The starting design is an antibody Fv modelled against a helical face and adjoining loop of cytochrome c' from Rhodocyclus tenuis. All structures and outcomes here are computed, and none is measured.

Target sequence: EPAKSEDLIKWRQSAYQVLHWNMDRLKANIDSPQYNKDDGIKAANTIAAIANSGMGSLFAAGTETGKGWHPTSVKPAFFTDGKKVGEVAVAFNKEANELAKVAATGDAAAVKAQFGKVGQTCKACHDDFRRKD

Starting design: VH: QVQLVQSGAEVKKPGSSVKVSCKASGYTFTFSFIHWVRQAPGQGLEWIGVISPLNGNTAYNQKFKGRATITADKSTSTAYMELSSLRSEDTAVYYCARKSVSWYDDSDALAVWGQGTLVTVSS VL: QIQLTQSPSSLSASVGDRVTITCSASSSISYLYWYQQKPGKAPKAWIYKASNLASGVPSRFSGSGSGTDYTLTISSLQPEDFATYYCQQRTPSSSTFGGGTKVEIK

Binder residues carry H: (heavy chain) or L: (light chain), while target residues have no prefix. Numbering is sequential along each chain.

In CDR-H3, H:Trp103 lies against His20, Met23, Phe115, Gly119, Cys122 and His126, and its backbone hydrogen-bonds to Asp24. H:Lys99 and H:Asp108 form salt bridges with Asp31 and Lys27, respectively. H:Phe31, H:Phe33 and H:Val101 cover the stretch from Trp21 to Ser32, and H:Asn57 meets the loop of Ser32, Pro33 and Gln34. Each design is compared with the working design, the best so far.

## Design 1

With H:Val101 to Leu and L:Pro92 to Ser, predicted affinity falls sharply. Valine touches Asp24, Lys27 and Ala28, but leucine keeps only Ala28, suggesting a poorer fit against the helix. Serine retains proline's contact with Asp31. Neither edit is kept.

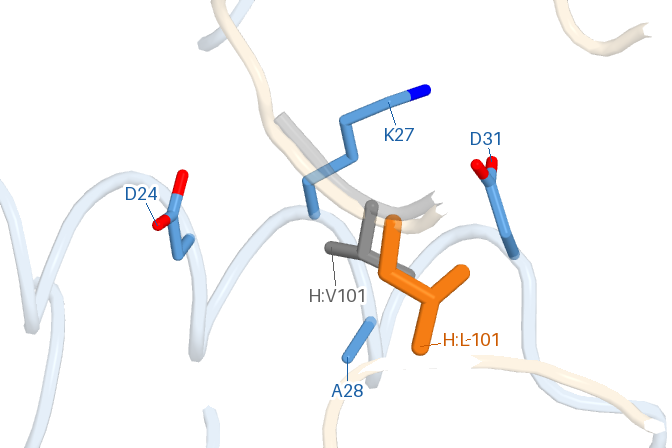
H:Val101 to Leu near Asp24, Lys27 and Ala28, with the old side chain gray, the new one orange and target residues blue. The close-ups each come from a single predicted structure, whose polar contacts are dashed; the discussion ignores those that don't recur across predictions.

## Design 2

H:Phe31 to Arg with H:Phe33 to Tyr is predicted to be strongly deleterious. Originally H:Phe31 covers Trp21, Asp24 and Arg25, and H:Phe33 covers Ala28, Asp31 and Ser32. The edited binder cannot be placed reliably, so its contacts are unknown, and it is dropped.

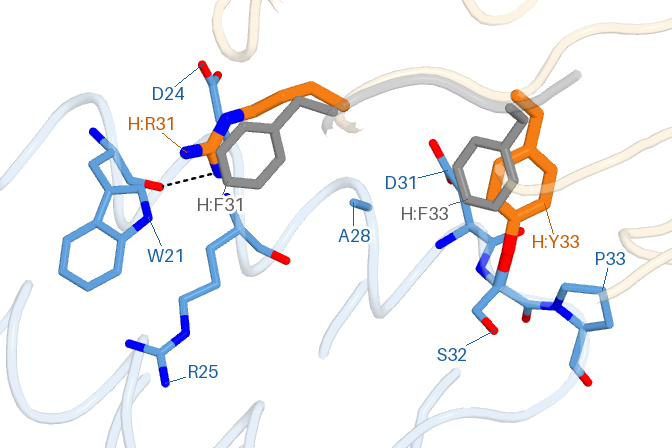
H:Phe31 to Arg and H:Phe33 to Tyr, with Trp21, Arg25, Ala28 and Asp31.

## Design 3

After H:Asp105 to Glu and L:Pro92 to Gln, the modelled interface deteriorates. Glutamate loses aspartate's faint contact with Lys27, while glutamine still meets Asp31. The cost may be indirect: H:Asp108 loses its salt bridge to Lys27, and H:Asn57 its hydrogen bond to Ser32. Both edits are discarded.

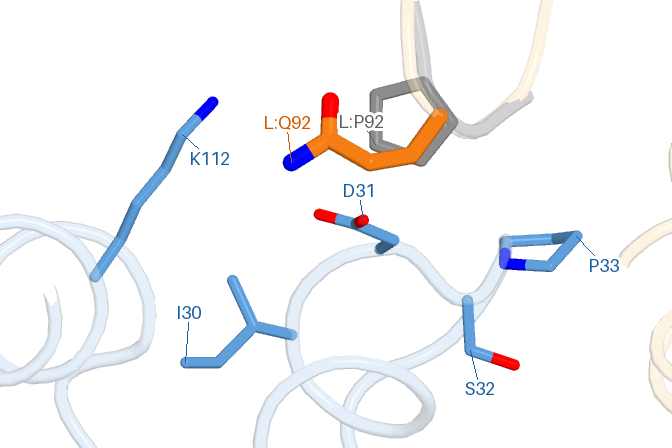
L:Pro92 to Gln beside Ile30, Asp31 and Ser32.

## Design 4

For H:Ser52 to Tyr with H:Trp103 to His, the predicted effect is negative. Tyrosine trades a marginal contact with Ser32 for one with Ala28. Histidine adds a hydrogen bond to Asp24 but misses Gly119, Cys122 and His126. The smaller ring may be responsible, although H:Asn57 also loses its loop hydrogen bonds. Neither edit stays.

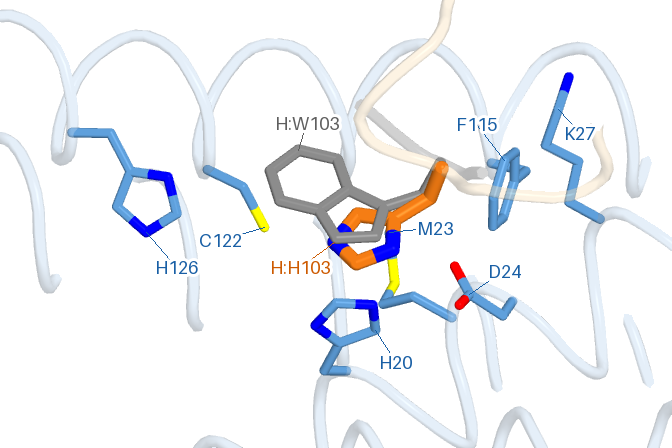
H:Trp103 to His among His20, Met23, Asp24 and Phe115.

## Design 5

Predicted affinity falls with H:Trp103 to Val and H:Tyr104 to Arg. Valine keeps Met23 and Phe115 but gives up His20, Gly119, Cys122 and His126. Where tyrosine grazes Lys123 and His126, arginine hydrogen-bonds to His20 and approaches Arg130. Lost coverage and charge repulsion could both contribute, and the pair is dropped.

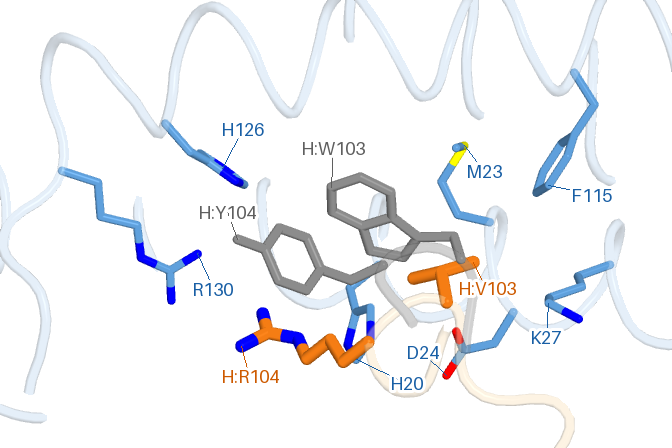
H:Trp103 to Val and H:Tyr104 to Arg, with His20, Met23, Phe115 and Arg130.

## Design 6

H:Phe33 to Tyr with L:Tyr31 to Gln has a strongly negative predicted effect. The original residues contact Ala28, Asp31 and Ser32 and, faintly, Lys112; the new complex has no dependable arrangement and is set aside. Tyrosine at H:33, shared with Design 2, is the suspect but is not isolated.

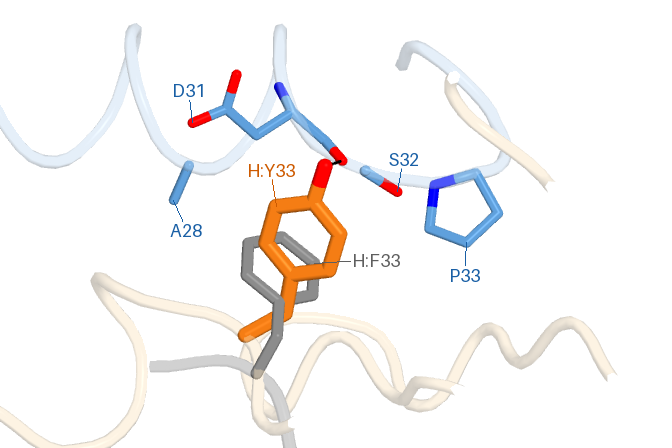
H:Phe33 to Tyr beside Ala28, Asp31 and Ser32.

## Design 7

H:Phe31 to Asp with H:Thr58 to Tyr is predicted to be roughly neutral. Aspartate abandons the ring's contacts with Trp21, Asp24 and Arg25. Position H:58, formerly just brushing the loop, gains a backbone hydrogen bond to Gln34, and CDR-H3 gains contact with Lys123 and His126. Gains may offset losses, and the working design is unchanged.

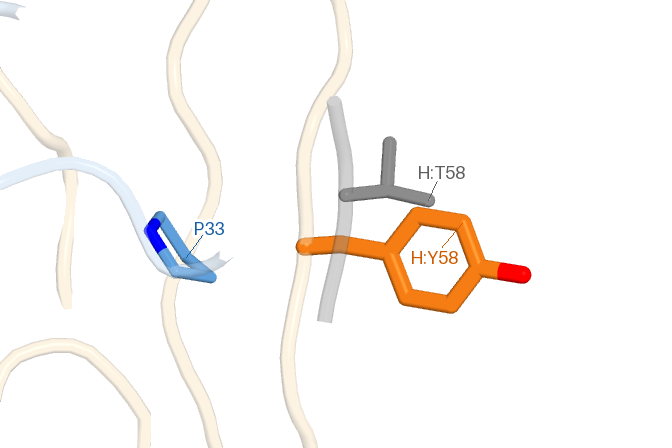
H:Thr58 to Tyr next to Pro33.

## Design 8

With H:Leu54 to Tyr alone, the modelled interface deteriorates severely. Leucine has no persistent target contact, and the tyrosine variant cannot be positioned with confidence. The ring may be too bulky here, but the contacts offer no explanation. Leucine stays.

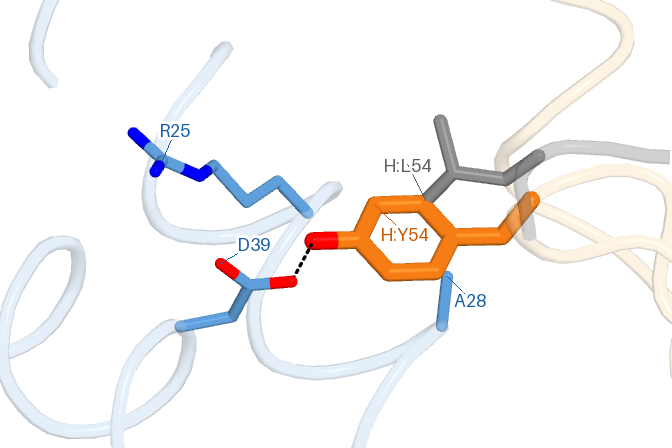
H:Leu54 to Tyr, with Arg25, Ala28 and Asp39.

## Design 9

H:Val101 to Ile with L:Pro92 to Ser leaves predicted affinity about level. Isoleucine keeps only Ala28, serine adds a hydrogen bond to the Ser32 backbone, and the salt bridge to Lys27 disappears. Design 1 differs only in having leucine at H:101, so the β-branched shape of valine and isoleucine appears to suit this site. The edits are not adopted.

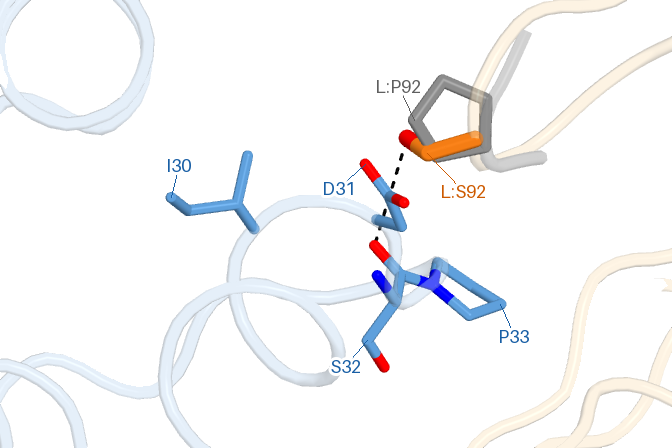
L:Pro92 to Ser near Asp31, Ser32 and Pro33.

## Design 10

With H:Tyr104 to Asp and L:Tyr31 to Asp, predicted affinity rises. H:Tyr104 only skims Lys123 and His126, as L:Tyr31 does Lys112, and neither aspartate makes a lasting contact. Direct contacts do not explain the gain, though negative charge may complement these lysines. This becomes the working design.

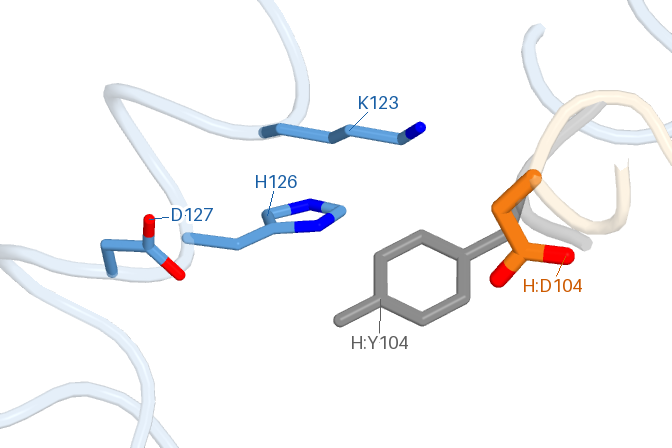
H:Tyr104 to Asp, with Lys123, His126 and Asp127.

## Design 11

The predicted effect of H:Phe33 to Leu with H:Val101 to Gln is strongly negative. Leucine holds Asp31 but releases Ala28 and Ser32, and polar glutamine loses valine's contacts with Lys27 and Ala28. Weaker nonpolar cover of the helix is a possible cause, but the edits' shares are unresolved. Both are dropped.

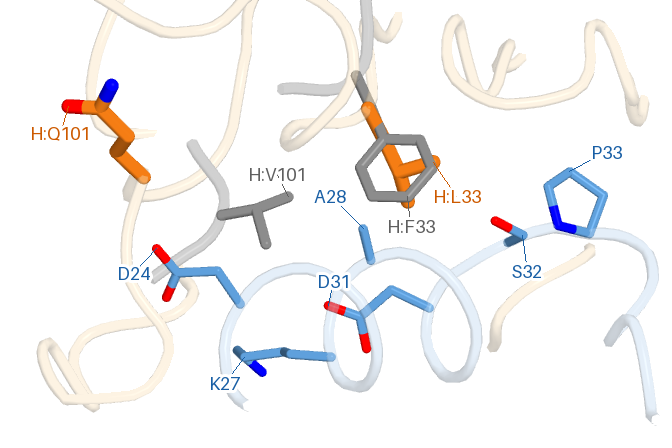
H:Phe33 to Leu and H:Val101 to Gln around Lys27, Ala28 and Asp31.

## Design 12

After H:Phe33 to Val and L:Ser93 to Asn, predicted affinity is essentially unchanged. Valine retains only Asp31, while H:Val50 reaches Pro33 and H:Ser52 takes over the Ser32 hydrogen bond from H:Asn57. L:Asn93 keeps serine's contact with Pro33 and adds a hydrogen bond to Gln34. The pair is not carried forward.

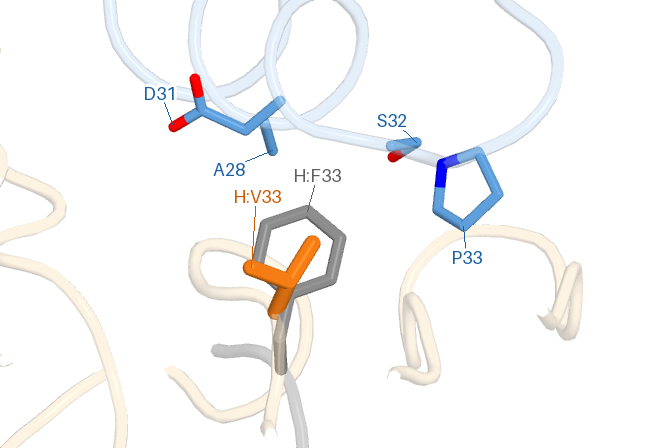
H:Phe33 to Val near Asp31, Ser32 and Pro33.

## Design 13

H:Ala109 to Asp with L:Ile29 to Val is predicted to be slightly beneficial. Neither position consistently touches the target before or after, so the contacts leave this small gain unexplained. Both edits join the working design.

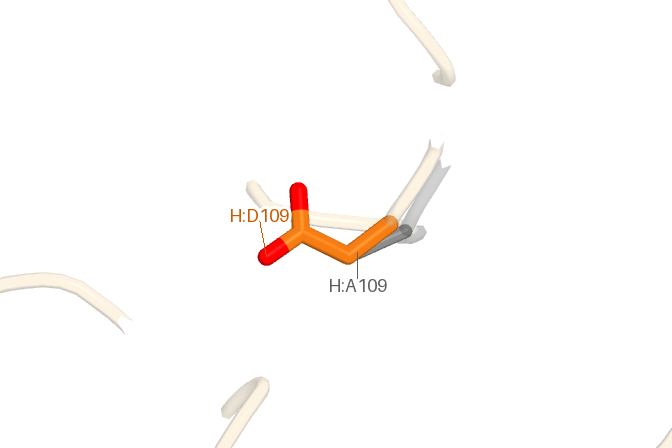
H:Ala109 to Asp, with no target residue close enough to show.

## Design 14

With H:Phe33 to Tyr and H:Asp108 to Tyr, predicted affinity falls steeply. The edits add a hydroxyl to the ring facing Ala28, Asp31 and Ser32 and remove the charge paired with Lys27. Either could matter, but no reliable binding geometry emerges, and neither is kept.

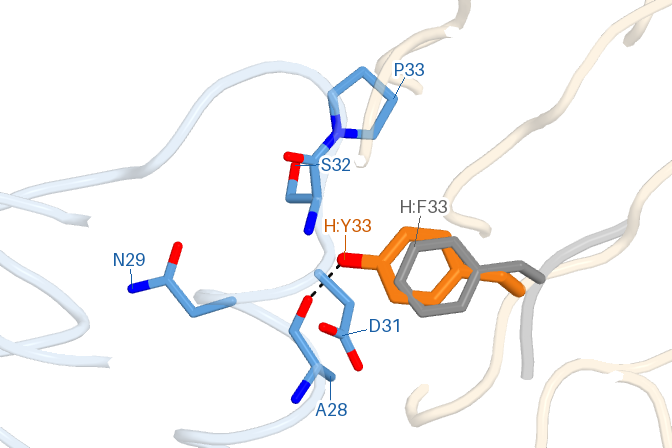
H:Phe33 to Tyr, with Ala28, Asn29, Asp31 and Ser32.

## Design 15

The modelled interface deteriorates greatly with H:Asn57 to Tyr and H:Val101 to Met. Tyrosine still rests on Pro33 and Gln34 but lacks asparagine's hydrogen bonds to Ser32 and the Gln34 backbone. Unbranched methionine keeps Ala28 and loses Lys27, while H:Phe31 leaves Asp24 and Arg25. These losses apparently outweigh a new salt bridge from H:Asp106 to Lys123. The pair is discarded.

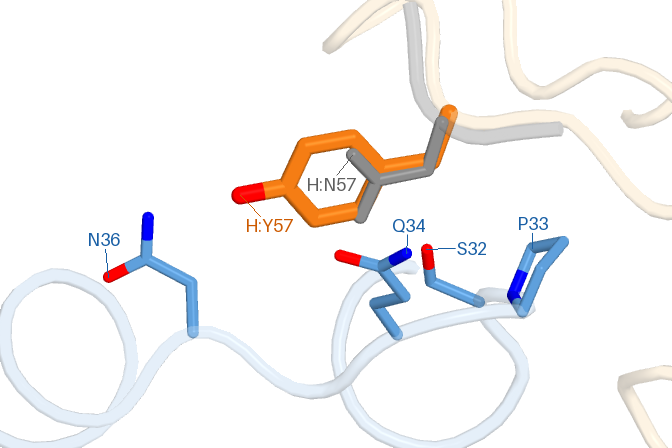
H:Asn57 to Tyr beside Ser32, Pro33 and Gln34.

## Design 16

H:Asn57 to Leu alone is predicted to be deleterious. Leucine preserves contact with Pro33 and Gln34, but its side chain cannot hydrogen-bond. Because H:Ser52 picks up Ser32, the lost bond to the Gln34 backbone is the likelier cost. Asparagine stays.

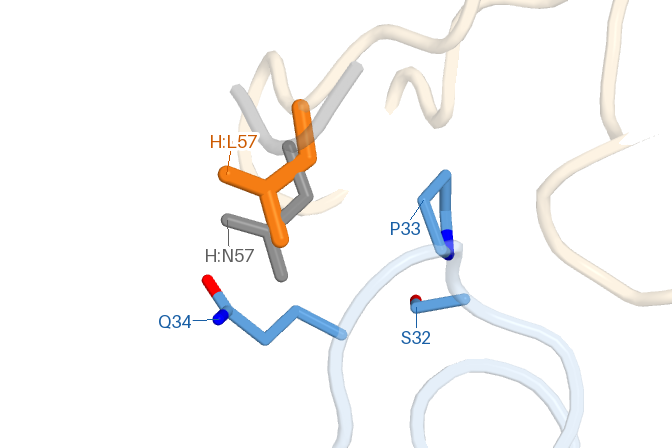
H:Asn57 to Leu beside Ser32, Pro33 and Gln34.

## Design 17

For H:Phe33 to Tyr with H:Trp103 to Tyr, the predicted effect is large and negative. H:Tyr33 gains hydrogen bonds to the backbone of Ala28 and Ser32. However, H:Tyr103 gains Phe115 at the expense of Gly119, Cys122, Lys123 and His126, and H:Phe31 loses Trp21, Asp24 and Arg25. The new bonds seem unable to repay the lost packing, and the edits are dropped.

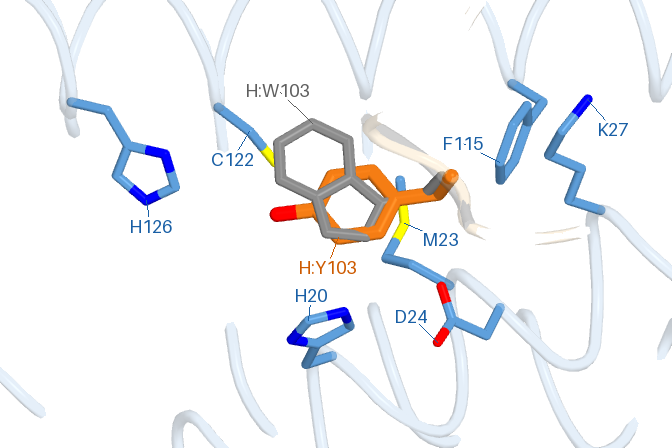
H:Trp103 to Tyr among His20, Met23, Phe115 and Cys122.

## Design 18

With H:Phe33 to Val alone, the modelled interface improves. Valine keeps Asp31 and releases Ala28 and Ser32. H:Val50 now meets Pro33, and H:Ser52 replaces H:Asn57 in bonding to Ser32, so valine may let CDR-H2 settle against the loop. Similar shifts bring no gain in Design 12, which also carries L:Asn93 and lacks the Design 13 edits, so context appears to matter. The edit enters the working design.

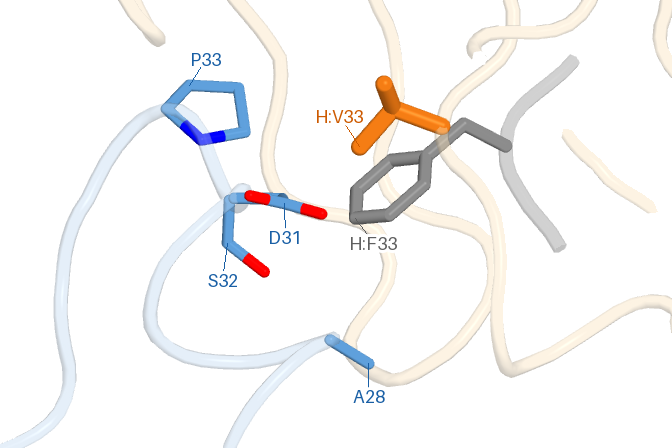
H:Phe33 to Val, with Ala28, Asp31, Ser32 and Pro33.

## Design 19

Predicted affinity falls with H:Thr58 to Leu. The backbone hydrogen bond to Gln34 survives, and Pro33 exchanges contact with H:Val50 for contact with H:Asn57. CDR-H2 may shift, though such small changes do not clearly explain the loss. Threonine stays.

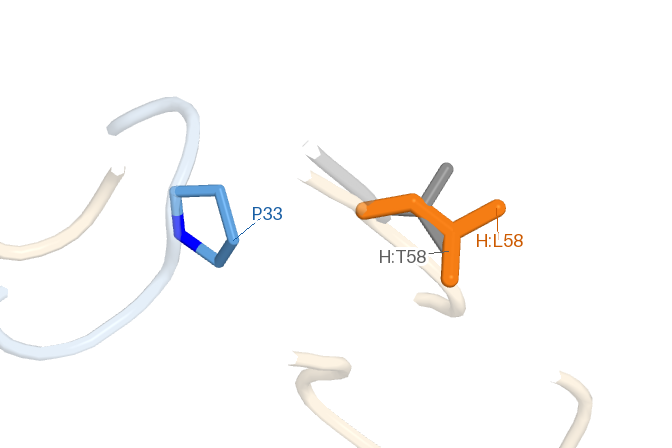
H:Thr58 to Leu next to Pro33.

## The final design

Design 18 is the best overall, with predicted affinity far above the start and a confidently modelled interface. It carries H:Phe33 to Val, H:Tyr104 to Asp, H:Ala109 to Asp, L:Ile29 to Val and L:Tyr31 to Asp.

Final sequence: VH: QVQLVQSGAEVKKPGSSVKVSCKASGYTFTFSVIHWVRQAPGQGLEWIGVISPLNGNTAYNQKFKGRATITADKSTSTAYMELSSLRSEDTAVYYCARKSVSWDDDSDDLAVWGQGTLVTVSS VL: QIQLTQSPSSLSASVGDRVTITCSASSSVSDLYWYQQKPGKAPKAWIYKASNLASGVPSRFSGSGSGTDYTLTISSLQPEDFATYYCQQRTPSSSTFGGGTKVEIK

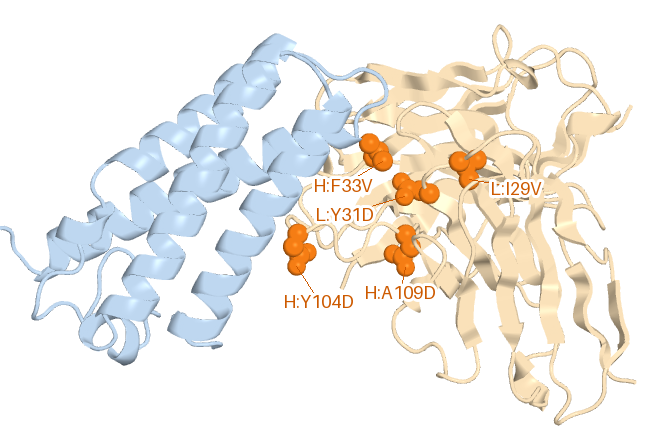
The whole final complex, with the target pale blue, the binder pale orange and side chains that differ from the start as orange spheres.

## What the target wants

Against the helices, the predictions favor a large aromatic at H:103, where tryptophan spans His20, Met23, Asp24, Phe115 and Cys122. H:Phe31 covers Asp24 and Arg25, although one paired replacement is tolerated. At Asp31, they favor a compact valine at H:33 alongside the salt bridge from H:Lys99, which is never varied.

The target loop appears to suit small polar partners: H:Ser52 bonds to Ser32, and H:Asn57 and the H:Thr58 backbone to Gln34, while H:Val50 and H:Ala59 give Pro33 nonpolar cover. At the rim, aspartates are favored as a pair; in the final model, L:Asp31 forms a salt bridge with Lys112 and H:Asp104 touches Gln120.

The predictions disfavor tyrosine at H:54 and leucine at H:57 or H:58, each tested alone. On evidence from paired edits, they also favor avoiding tyrosine at H:33, smaller side chains at H:103 and the loss of β-branching at H:101.